# Side-chain requirements of a minibinder against a host attachment protein

The site on the host attachment protein from Gammaproteobacteria posed a mixed chemical problem. A glycine-rich loop led into a short strand with backbone groups available for hydrogen bonding, while nearby helices placed charges of both signs among nonpolar side chains.

Target sequence: MSRTWIVVAESSRAKIYEAANAGADLVEREDLVHPEGRLHERDLVSDRPGHDSGTAGSGPHVLDESTSAHVEEMQKFAREIAARLEQGLNDKAYDRLVLVAPPKFLGVLRDVLAQGVAATVAETLHKNLVQHGAEEVREHVQALL

Starting 93-residue minibinder: GYYFEIDEDIVEEGEKAYKLDDVKLHVYLEFVDENDIEVKLMIDLYKNGKEVAEYDSGELPKEDVTFELVKDSAQEFIDDVKENLGIEIEIIQ

Predicted starting complex, target first:
Amino acid sequence: MSRTWIVVAESSRAKIYEAANAGADLVEREDLVHPEGRLHERDLVSDRPGHDSGTAGSGPHVLDESTSAHVEEMQKFAREIAARLEQGLNDKAYDRLVLVAPPKFLGVLRDVLAQGVAATVAETLHKNLVQHGAEEVREHVQALL
Amino acid sequence: GYYFEIDEDIVEEGEKAYKLDDVKLHVYLEFVDENDIEVKLMIDLYKNGKEVAEYDSGELPKEDVTFELVKDSAQEFIDDVKENLGIEIEIIQ
């Protein structure tokens, strides 16, 4: 029987769930919070044309210091999550990982996973489910268990 | 310069990262609404672990995202990156 951890994350919050086997209910093991991963509304100065429901995109853009600082906070939080996953692997707490995160944060997280942890990633889902309870998370990941 | 091979996996999987030395390109689809009907094609460029540039296609229907669109968008991004940051990246197939 494979014990699976399901990481549900975005830039300011992550939950780690455990499924003891494919049919088991999800049990929340960790609830990690990184308030600095939220953009302050004053720091969201851009009214970019491509962010509306219109047809024109923003195209290429060199990033300013405010946007770069946000990514740095994502990277800090991703390293915290990665450390918890490495500890769990060293403790033999799981055999498989499922990662559930928006694509940008997932990419940041994958970059910082230890090689042994990365090798346990069986599935990914490009969704932000941090606001959902365990039953709803299970519904989204049911086929991936 | 830097060379990256872009393939069709982005259209099918919605995300792919390309890494060479101190440069990473991250290409992905970001859903704009809860119905998963419209997306933005996003390309993020990292240099020495710091994000320095991005491409944002604007909102388009998911079914309009083709490999040709991804390739054209990446080329536009790379041209701008060379012009504004002096970083030379080439896309190969």

All structures and effects on binding were computed, not measured. Each variant was made from the incumbent, the best design up to that point. Mutations always refer to the binder.

## 1. Met42→Arg

Met42→Arg, in strand 4, was predicted to improve binding and was carried forward. Neither side chain made a persistent contact with the target, and binder Glu15 lost its salt bridge to target Arg110, so the contacts did not explain the gain.

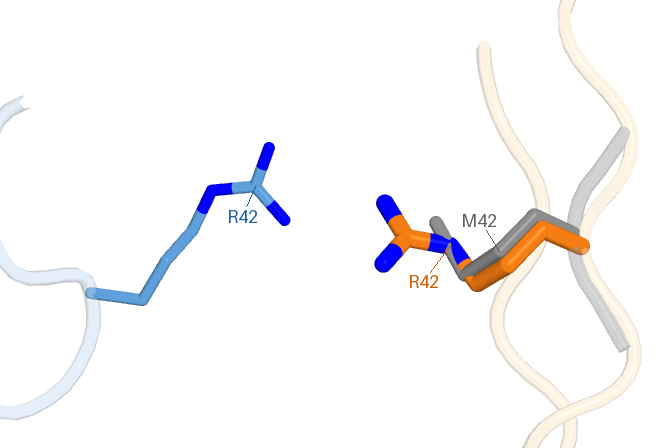
Binder Met42→Arg beside the target's own Arg42, with the old side chain gray, the new one orange and the target blue. Here and below, any dashes link polar atoms that lie close in one sampled model; only those that persist from model to model count as bonds in the text.

## 2. His26→Gln and Tyr55→Met

His26→Gln with Tyr55→Met was computed to be strongly unfavorable and was discarded. Gln26 replaced glancing contacts with a hydrogen bond to the backbone of target Pro103. Met55 still touched target Pro60 but not Gly59, which also lost its backbone pairing with binder Asp56. The loosened strand may have outweighed the new bond, although neither mutation was tested alone.

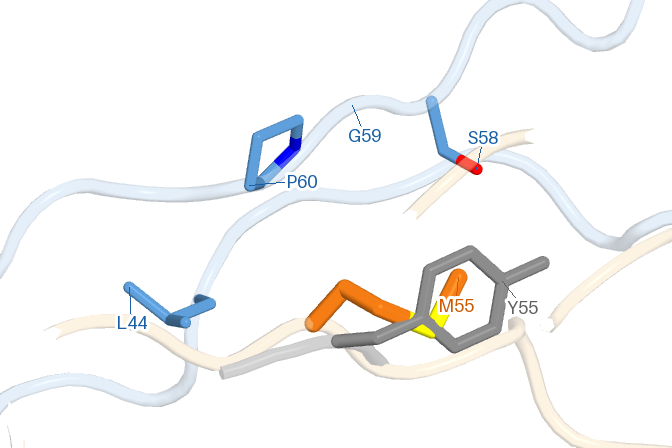
Tyr55→Met with target Leu44, Ser58, Gly59 and Pro60, the old binder superimposed on the new pose.

## 3. Lys19→Tyr

Lys19→Tyr, in strand 2, was predicted to be neutral, and the incumbent stood. A salt bridge to target Asp111 became a hydrogen bond, suggesting that an uncharged donor served about as well as a cation.

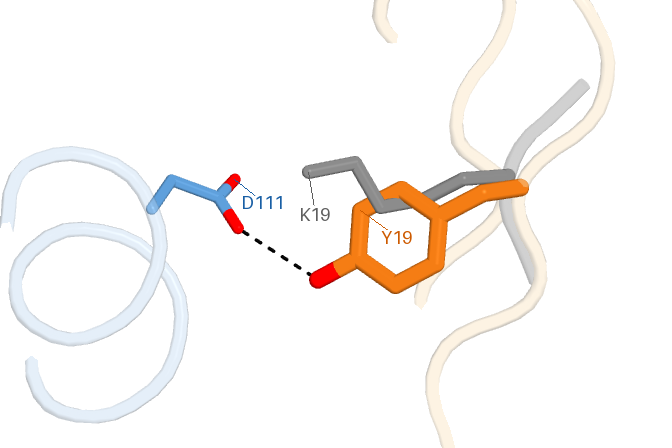
Lys19→Tyr beside target Asp111.

## 4. Lys19→Tyr and Val52→Leu

The modelled interaction got stronger when Lys19→Tyr was combined with Val52→Leu, and both were kept. Tyr19 again bonded to target Asp111, Leu52 preserved the backbone pairing with target Leu63, and binder Glu51 gained a backbone hydrogen bond with target Ser68. Because Tyr19 alone had been neutral, the gain probably depended on the larger leucine, perhaps through a small adjustment of strand 5.

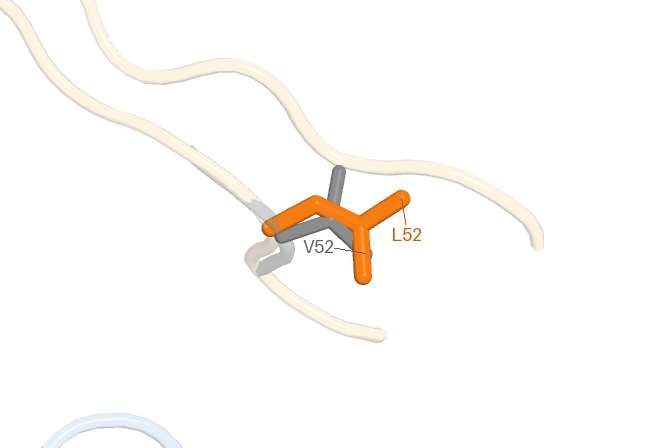
Val52→Leu, with no target residue near enough to draw.

## 5. Tyr55→Glu

Tyr55→Glu was predicted to diminish binding sharply and was rejected. The tyrosine had rested against target Gly59 and Pro60, whereas the variant could not be placed reliably on the target. A carboxylate was presumably a poor substitute for an aromatic face against the nonpolar proline ring.

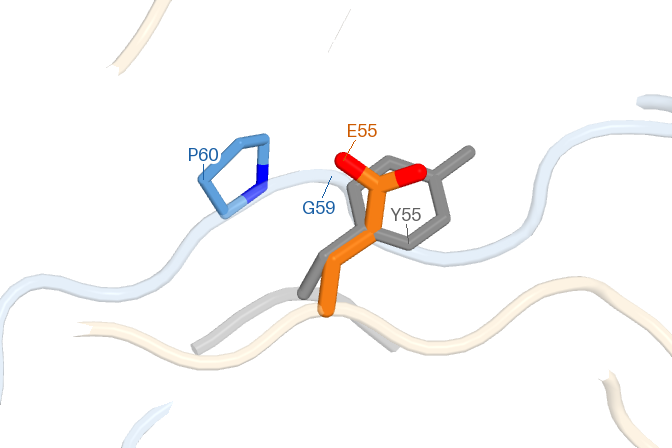
Tyr55→Glu with target Gly59 and Pro60.

## 6. Tyr28→Arg and Glu76→Ser

Together, Tyr28→Arg and Glu76→Ser were predicted to be highly deleterious, and neither was kept. Tyr28 had covered target Pro103 and Lys104, and Glu76 had touched target Pro60. The new binding mode was uncertain, so repulsion between Arg28 and target Lys104 was only one possible cause.

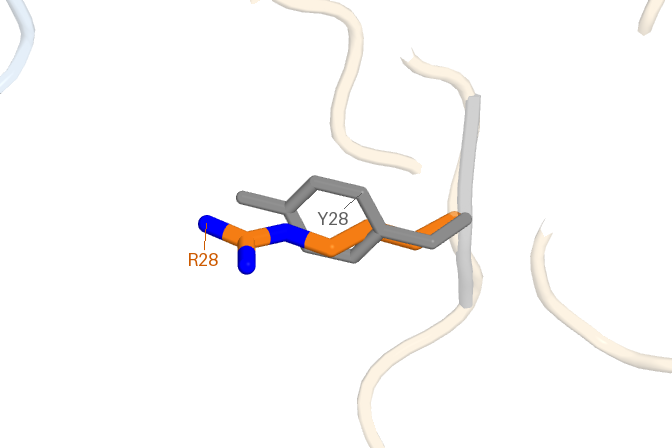
Tyr28→Arg, the old binder overlaid on the new pose, with no target residue in drawing range.

## 7. Asp44→Glu and Glu51→Asp

With Asp44→Glu and Glu51→Asp, the modelled interaction got much weaker, leaving the incumbent in place. Both original acids had formed salt bridges to target Lys104, and Glu51 had also lain against target Leu63 and Val71. No dependable complex emerged. Since charge was conserved, side-chain reach probably mattered at one or both positions.

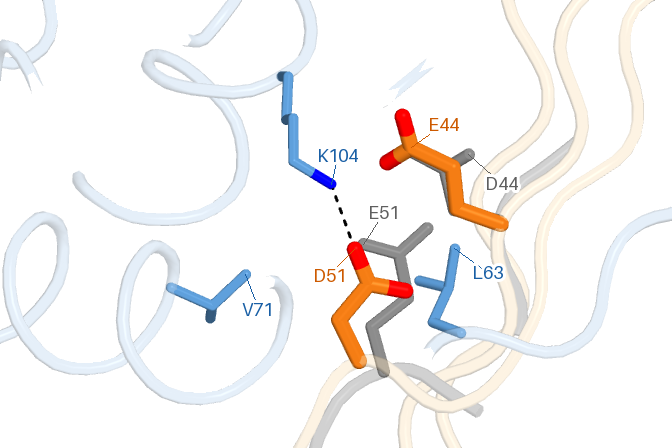
Glu51→Asp and Asp44→Glu with target Leu63, Val71 and Lys104.

## 8. Tyr19→His and Asp44→Trp

Tyr19→His plus Asp44→Trp was predicted to impair binding severely and was dropped. The original residues had supplied a hydrogen bond to target Asp111 and a salt bridge to target Lys104, respectively. New contacts could not be assigned with confidence, but a bulky indole in place of the lysine's small counterion was a plausible liability.

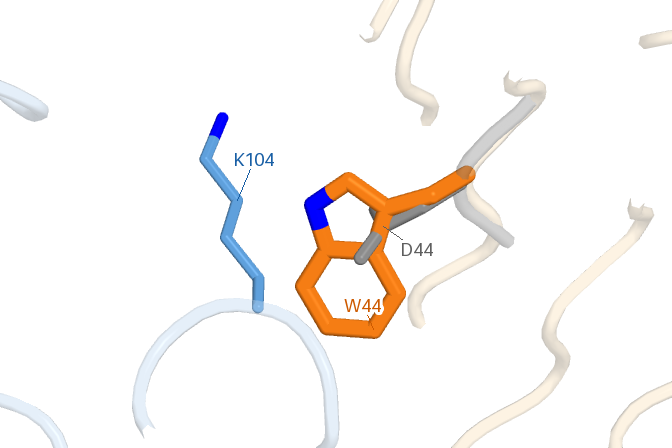
Asp44→Trp near target Lys104, the old binder superimposed on the new pose.

## 9. Tyr55→His and Asp56→Tyr

The combination of Tyr55→His and Asp56→Tyr was computed to be unfavorable and was not retained. The binder shifted, and His55 lost the tyrosine's hold on target Gly59 and Pro60. Tyr56 met target Arg48 but lacked the backbone pairing with target Gly59. As in variants 2 and 5, a predicted loss accompanied removal of Tyr55, although either mutation could have contributed here.

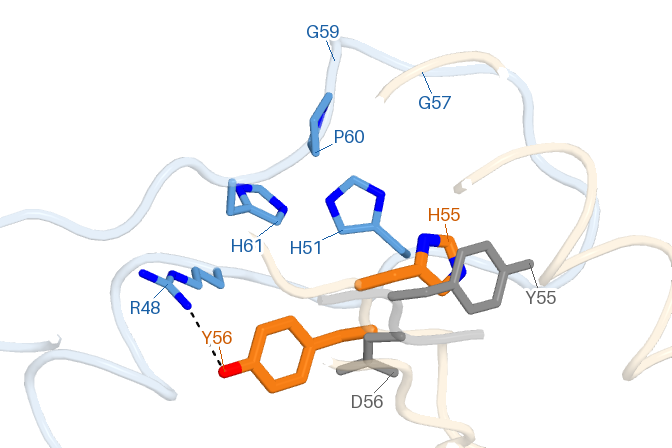
Asp56→Tyr and Tyr55→His with target Arg48, His51, Gly57, Gly59, Pro60 and His61.

## 10. Ala53→Tyr

Ala53→Tyr, in strand 5, was predicted to diminish binding, so alanine stayed. Alanine had only grazed the target strand, whereas tyrosine pressed against its Pro60, His61 and Val62. However, binder Leu85 lost contact with target Val62, and binder Glu51 lost its bond to target Ser68. The ring apparently made its contacts at the expense of existing ones.

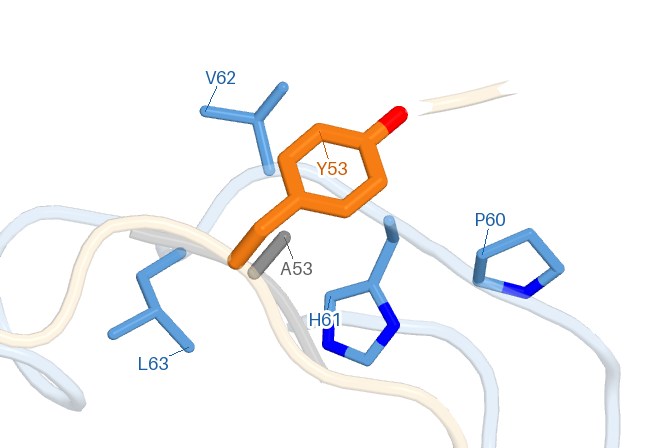
Ala53→Tyr with target Pro60, His61, Val62 and Leu63.

## 11. Glu51→Lys and Leu52→His

Glu51→Lys with Leu52→His made the modelled interaction far weaker, and both were discarded. Glu51 had paired with target Lys104, and the Leu52 backbone with target Leu63. The variant had no trustworthy binding geometry. Repulsion between the lysines was plausible, but this variant could not separate it from the histidine's effect.

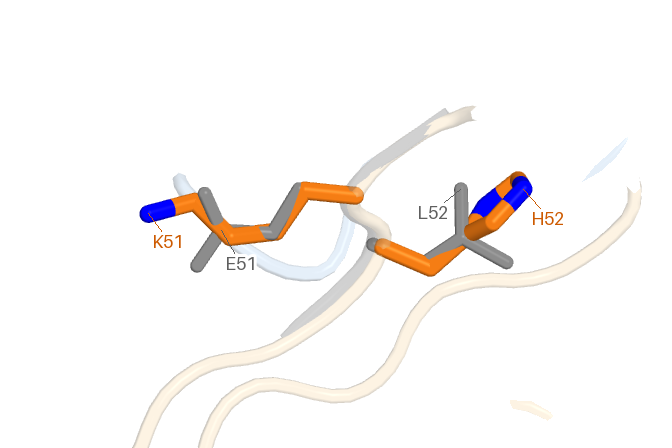
Glu51→Lys and Leu52→His, the old binder overlaid on the new pose, with no target residue close enough to show.

## 12. Asp80→Phe

Asp80→Phe, in helix 2, was predicted to boost binding and entered the incumbent. Aspartate had touched only target Pro60, while phenylalanine extended across Pro60, His61 and Val62. Covering this largely nonpolar patch probably outweighed the contacts lost between binder Glu76 and target Pro60 and between binder Glu51 and target Ser68.

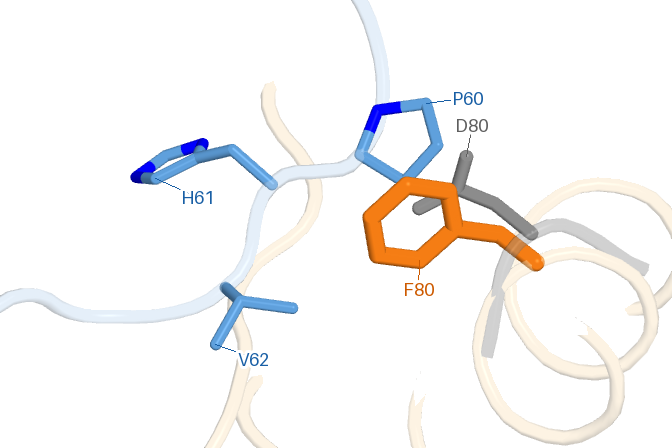
Asp80→Phe with target Pro60, His61 and Val62.

## 13. Ala17→Gln and Glu51→Gln

Ala17→Gln and Glu51→Gln left predicted binding essentially unchanged and were not adopted. Unlike alanine, Gln17 reached target Gly107, Arg110 and Asp111, but only marginally. Gln51 stayed against target Leu63 and Val71 and exchanged the salt bridge to target Lys104 for a hydrogen bond, suggesting that the charge was dispensable. Binder Lys24 lost its bond to the backbone of target Gly107.

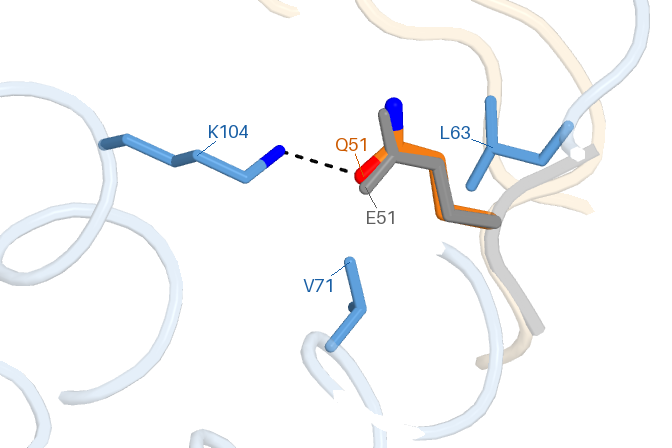
Glu51→Gln with target Leu63, Val71 and Lys104.

## 14. Glu51→Lys

On its own, Glu51→Lys was predicted to be strongly deleterious and was rejected. The glutamate had bridged to target Lys104 while touching Leu63 and Val71, and no reliable complex was obtained with lysine. Given the apparent tolerance of glutamine, placing a positive charge beside target Lys104 was a likelier cause than removing a negative one.

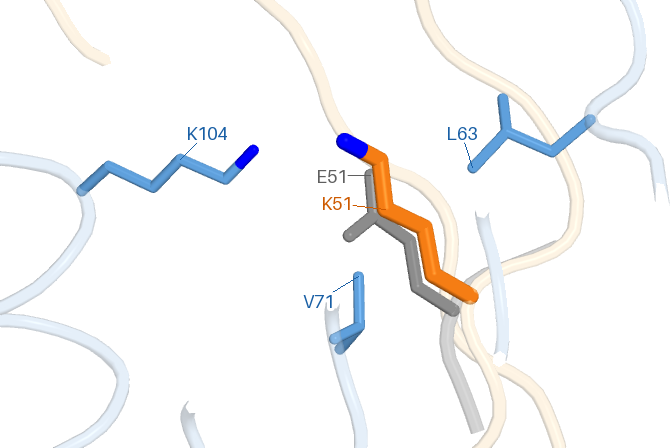
Glu51→Lys with target Leu63, Val71 and Lys104.

## 15. Asp44→Glu and Phe77→Leu

Asp44→Glu with Phe77→Leu was predicted to impair binding, and the incumbent remained. Glu44 kept the salt bridge to target Lys104 and also lay against it. Leu77 still touched target Pro60, and binder Glu76 regained contact there. The contacts therefore gave no clear reason for the loss.

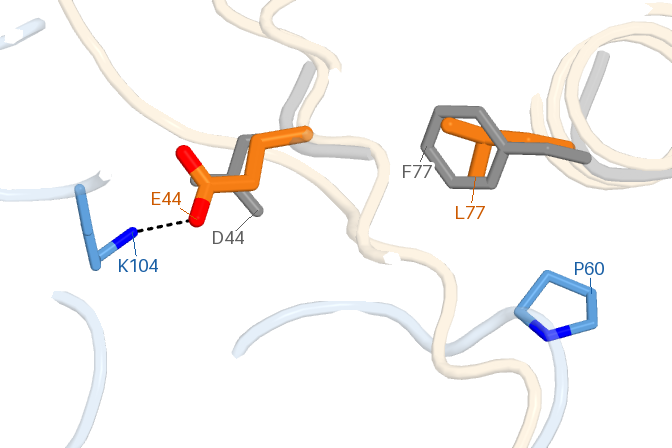
Asp44→Glu and Phe77→Leu with target Pro60 and Lys104.

## 16. Tyr28→Val and Glu54→Gln

Tyr28→Val plus Glu54→Gln was computed to be very unfavorable and was set aside. Val28 reached target Pro103 but no longer Lys104. Gln54 retained backbone pairing with target His61 but lost the glutamate's salt bridge to target Lys104, and binder Lys24 lost its bond to target Gly107. Both mutations withdrew contacts from the same lysine, which may explain the size of the effect.

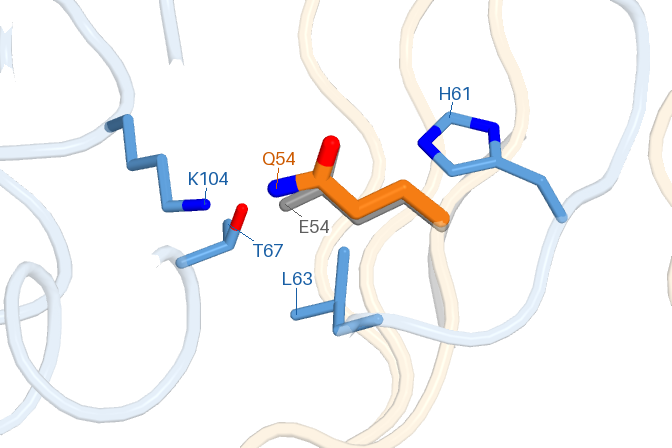
Glu54→Gln with target His61, Leu63, Thr67 and Lys104.

## 17. Tyr46→Trp and Glu51→Gln

Tyr46→Trp with Glu51→Gln was predicted to be beneficial, and both were carried forward. In strand 4, tyrosine had merely brushed the target helices, whereas tryptophan settled against their Val71, Gln75 and Val108. Gln51 made the same contacts as in variant 13, and binder Lys24 again lost its bond to target Gly107. That variant's neutrality pointed to the larger indole as the likely source of the gain, although Trp46 was not tested alone.

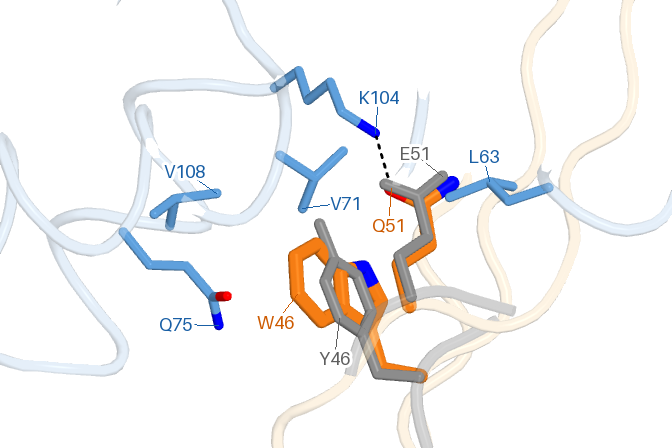
Glu51→Gln and Tyr46→Trp with target Leu63, Val71, Gln75, Lys104 and Val108.

## 18. Gly58→Tyr and Phe80→Met

Gly58→Tyr with Phe80→Met was predicted to be neutral, and neither was kept. Tyr58 turned a faint loop contact into a firmer one with target Ala56, while Met80 retained target Pro60 and His61 but lost Val62. The changes may have offset each other, or both may have mattered little.

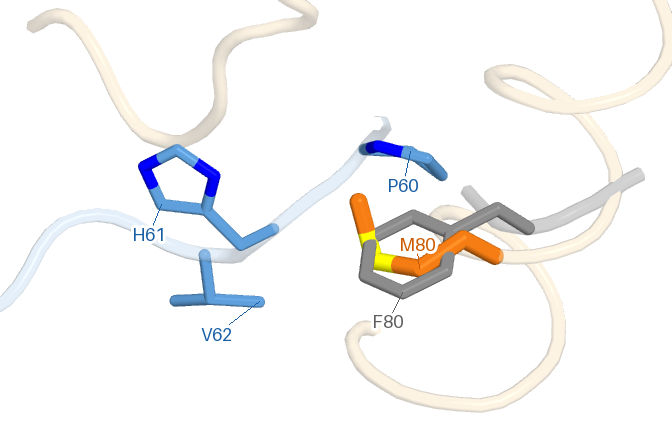
Phe80→Met with target Pro60, His61 and Val62.

## Final design

Variant 17 was the best overall, with predicted binding far stronger than that of the starting design. It carried Lys19→Tyr, Met42→Arg, Tyr46→Trp, Glu51→Gln, Val52→Leu and Asp80→Phe.

Final sequence: GYYFEIDEDIVEEGEKAYYLDDVKLHVYLEFVDENDIEVKLRIDLWKNGKQLAEYDSGELPKEDVTFELVKDSAQEFIDFVKENLGIEIEIIQ

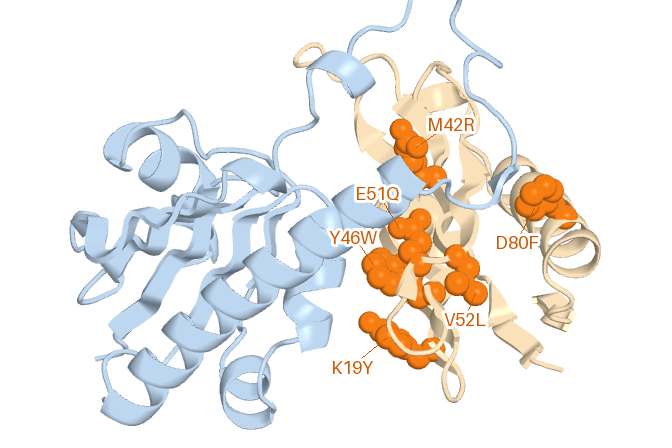
The final complex, with the target pale blue, the binder pale orange and the side chains that differ from the start as orange spheres.

## What the predictions favored

The predictions favored a binder that paired the backbone of Leu52, Glu54 and Asp56 with target Leu63, His61 and Gly59, then covered the adjoining nonpolar surface. Binder Tyr55, Phe77 and Phe80 gathered aromatic rings around target Pro60, binder Leu85 met target Val62, and the large ring of binder Trp46 reached target Val71 and Val108.

Target Lys104 was best accommodated by an aromatic residue at binder position 28, the short acid aspartate at 44, and glutamate or glutamine at 51. Target Asp111 formed a salt bridge with binder Lys24 and accepted either lysine or tyrosine at binder position 19. Arginine at binder position 42 was also favored, without an evident contact.

The clearest things to avoid in the binder were a positive charge at 51, an acid at 55 and a bulky ring at 53. Replacing Tyr28 or Asp44 also consistently accompanied weaker predicted binding, though always alongside another mutation. Added bulk appeared useful where it reached incompletely covered nonpolar surface, but more contact alone did not ensure a better prediction.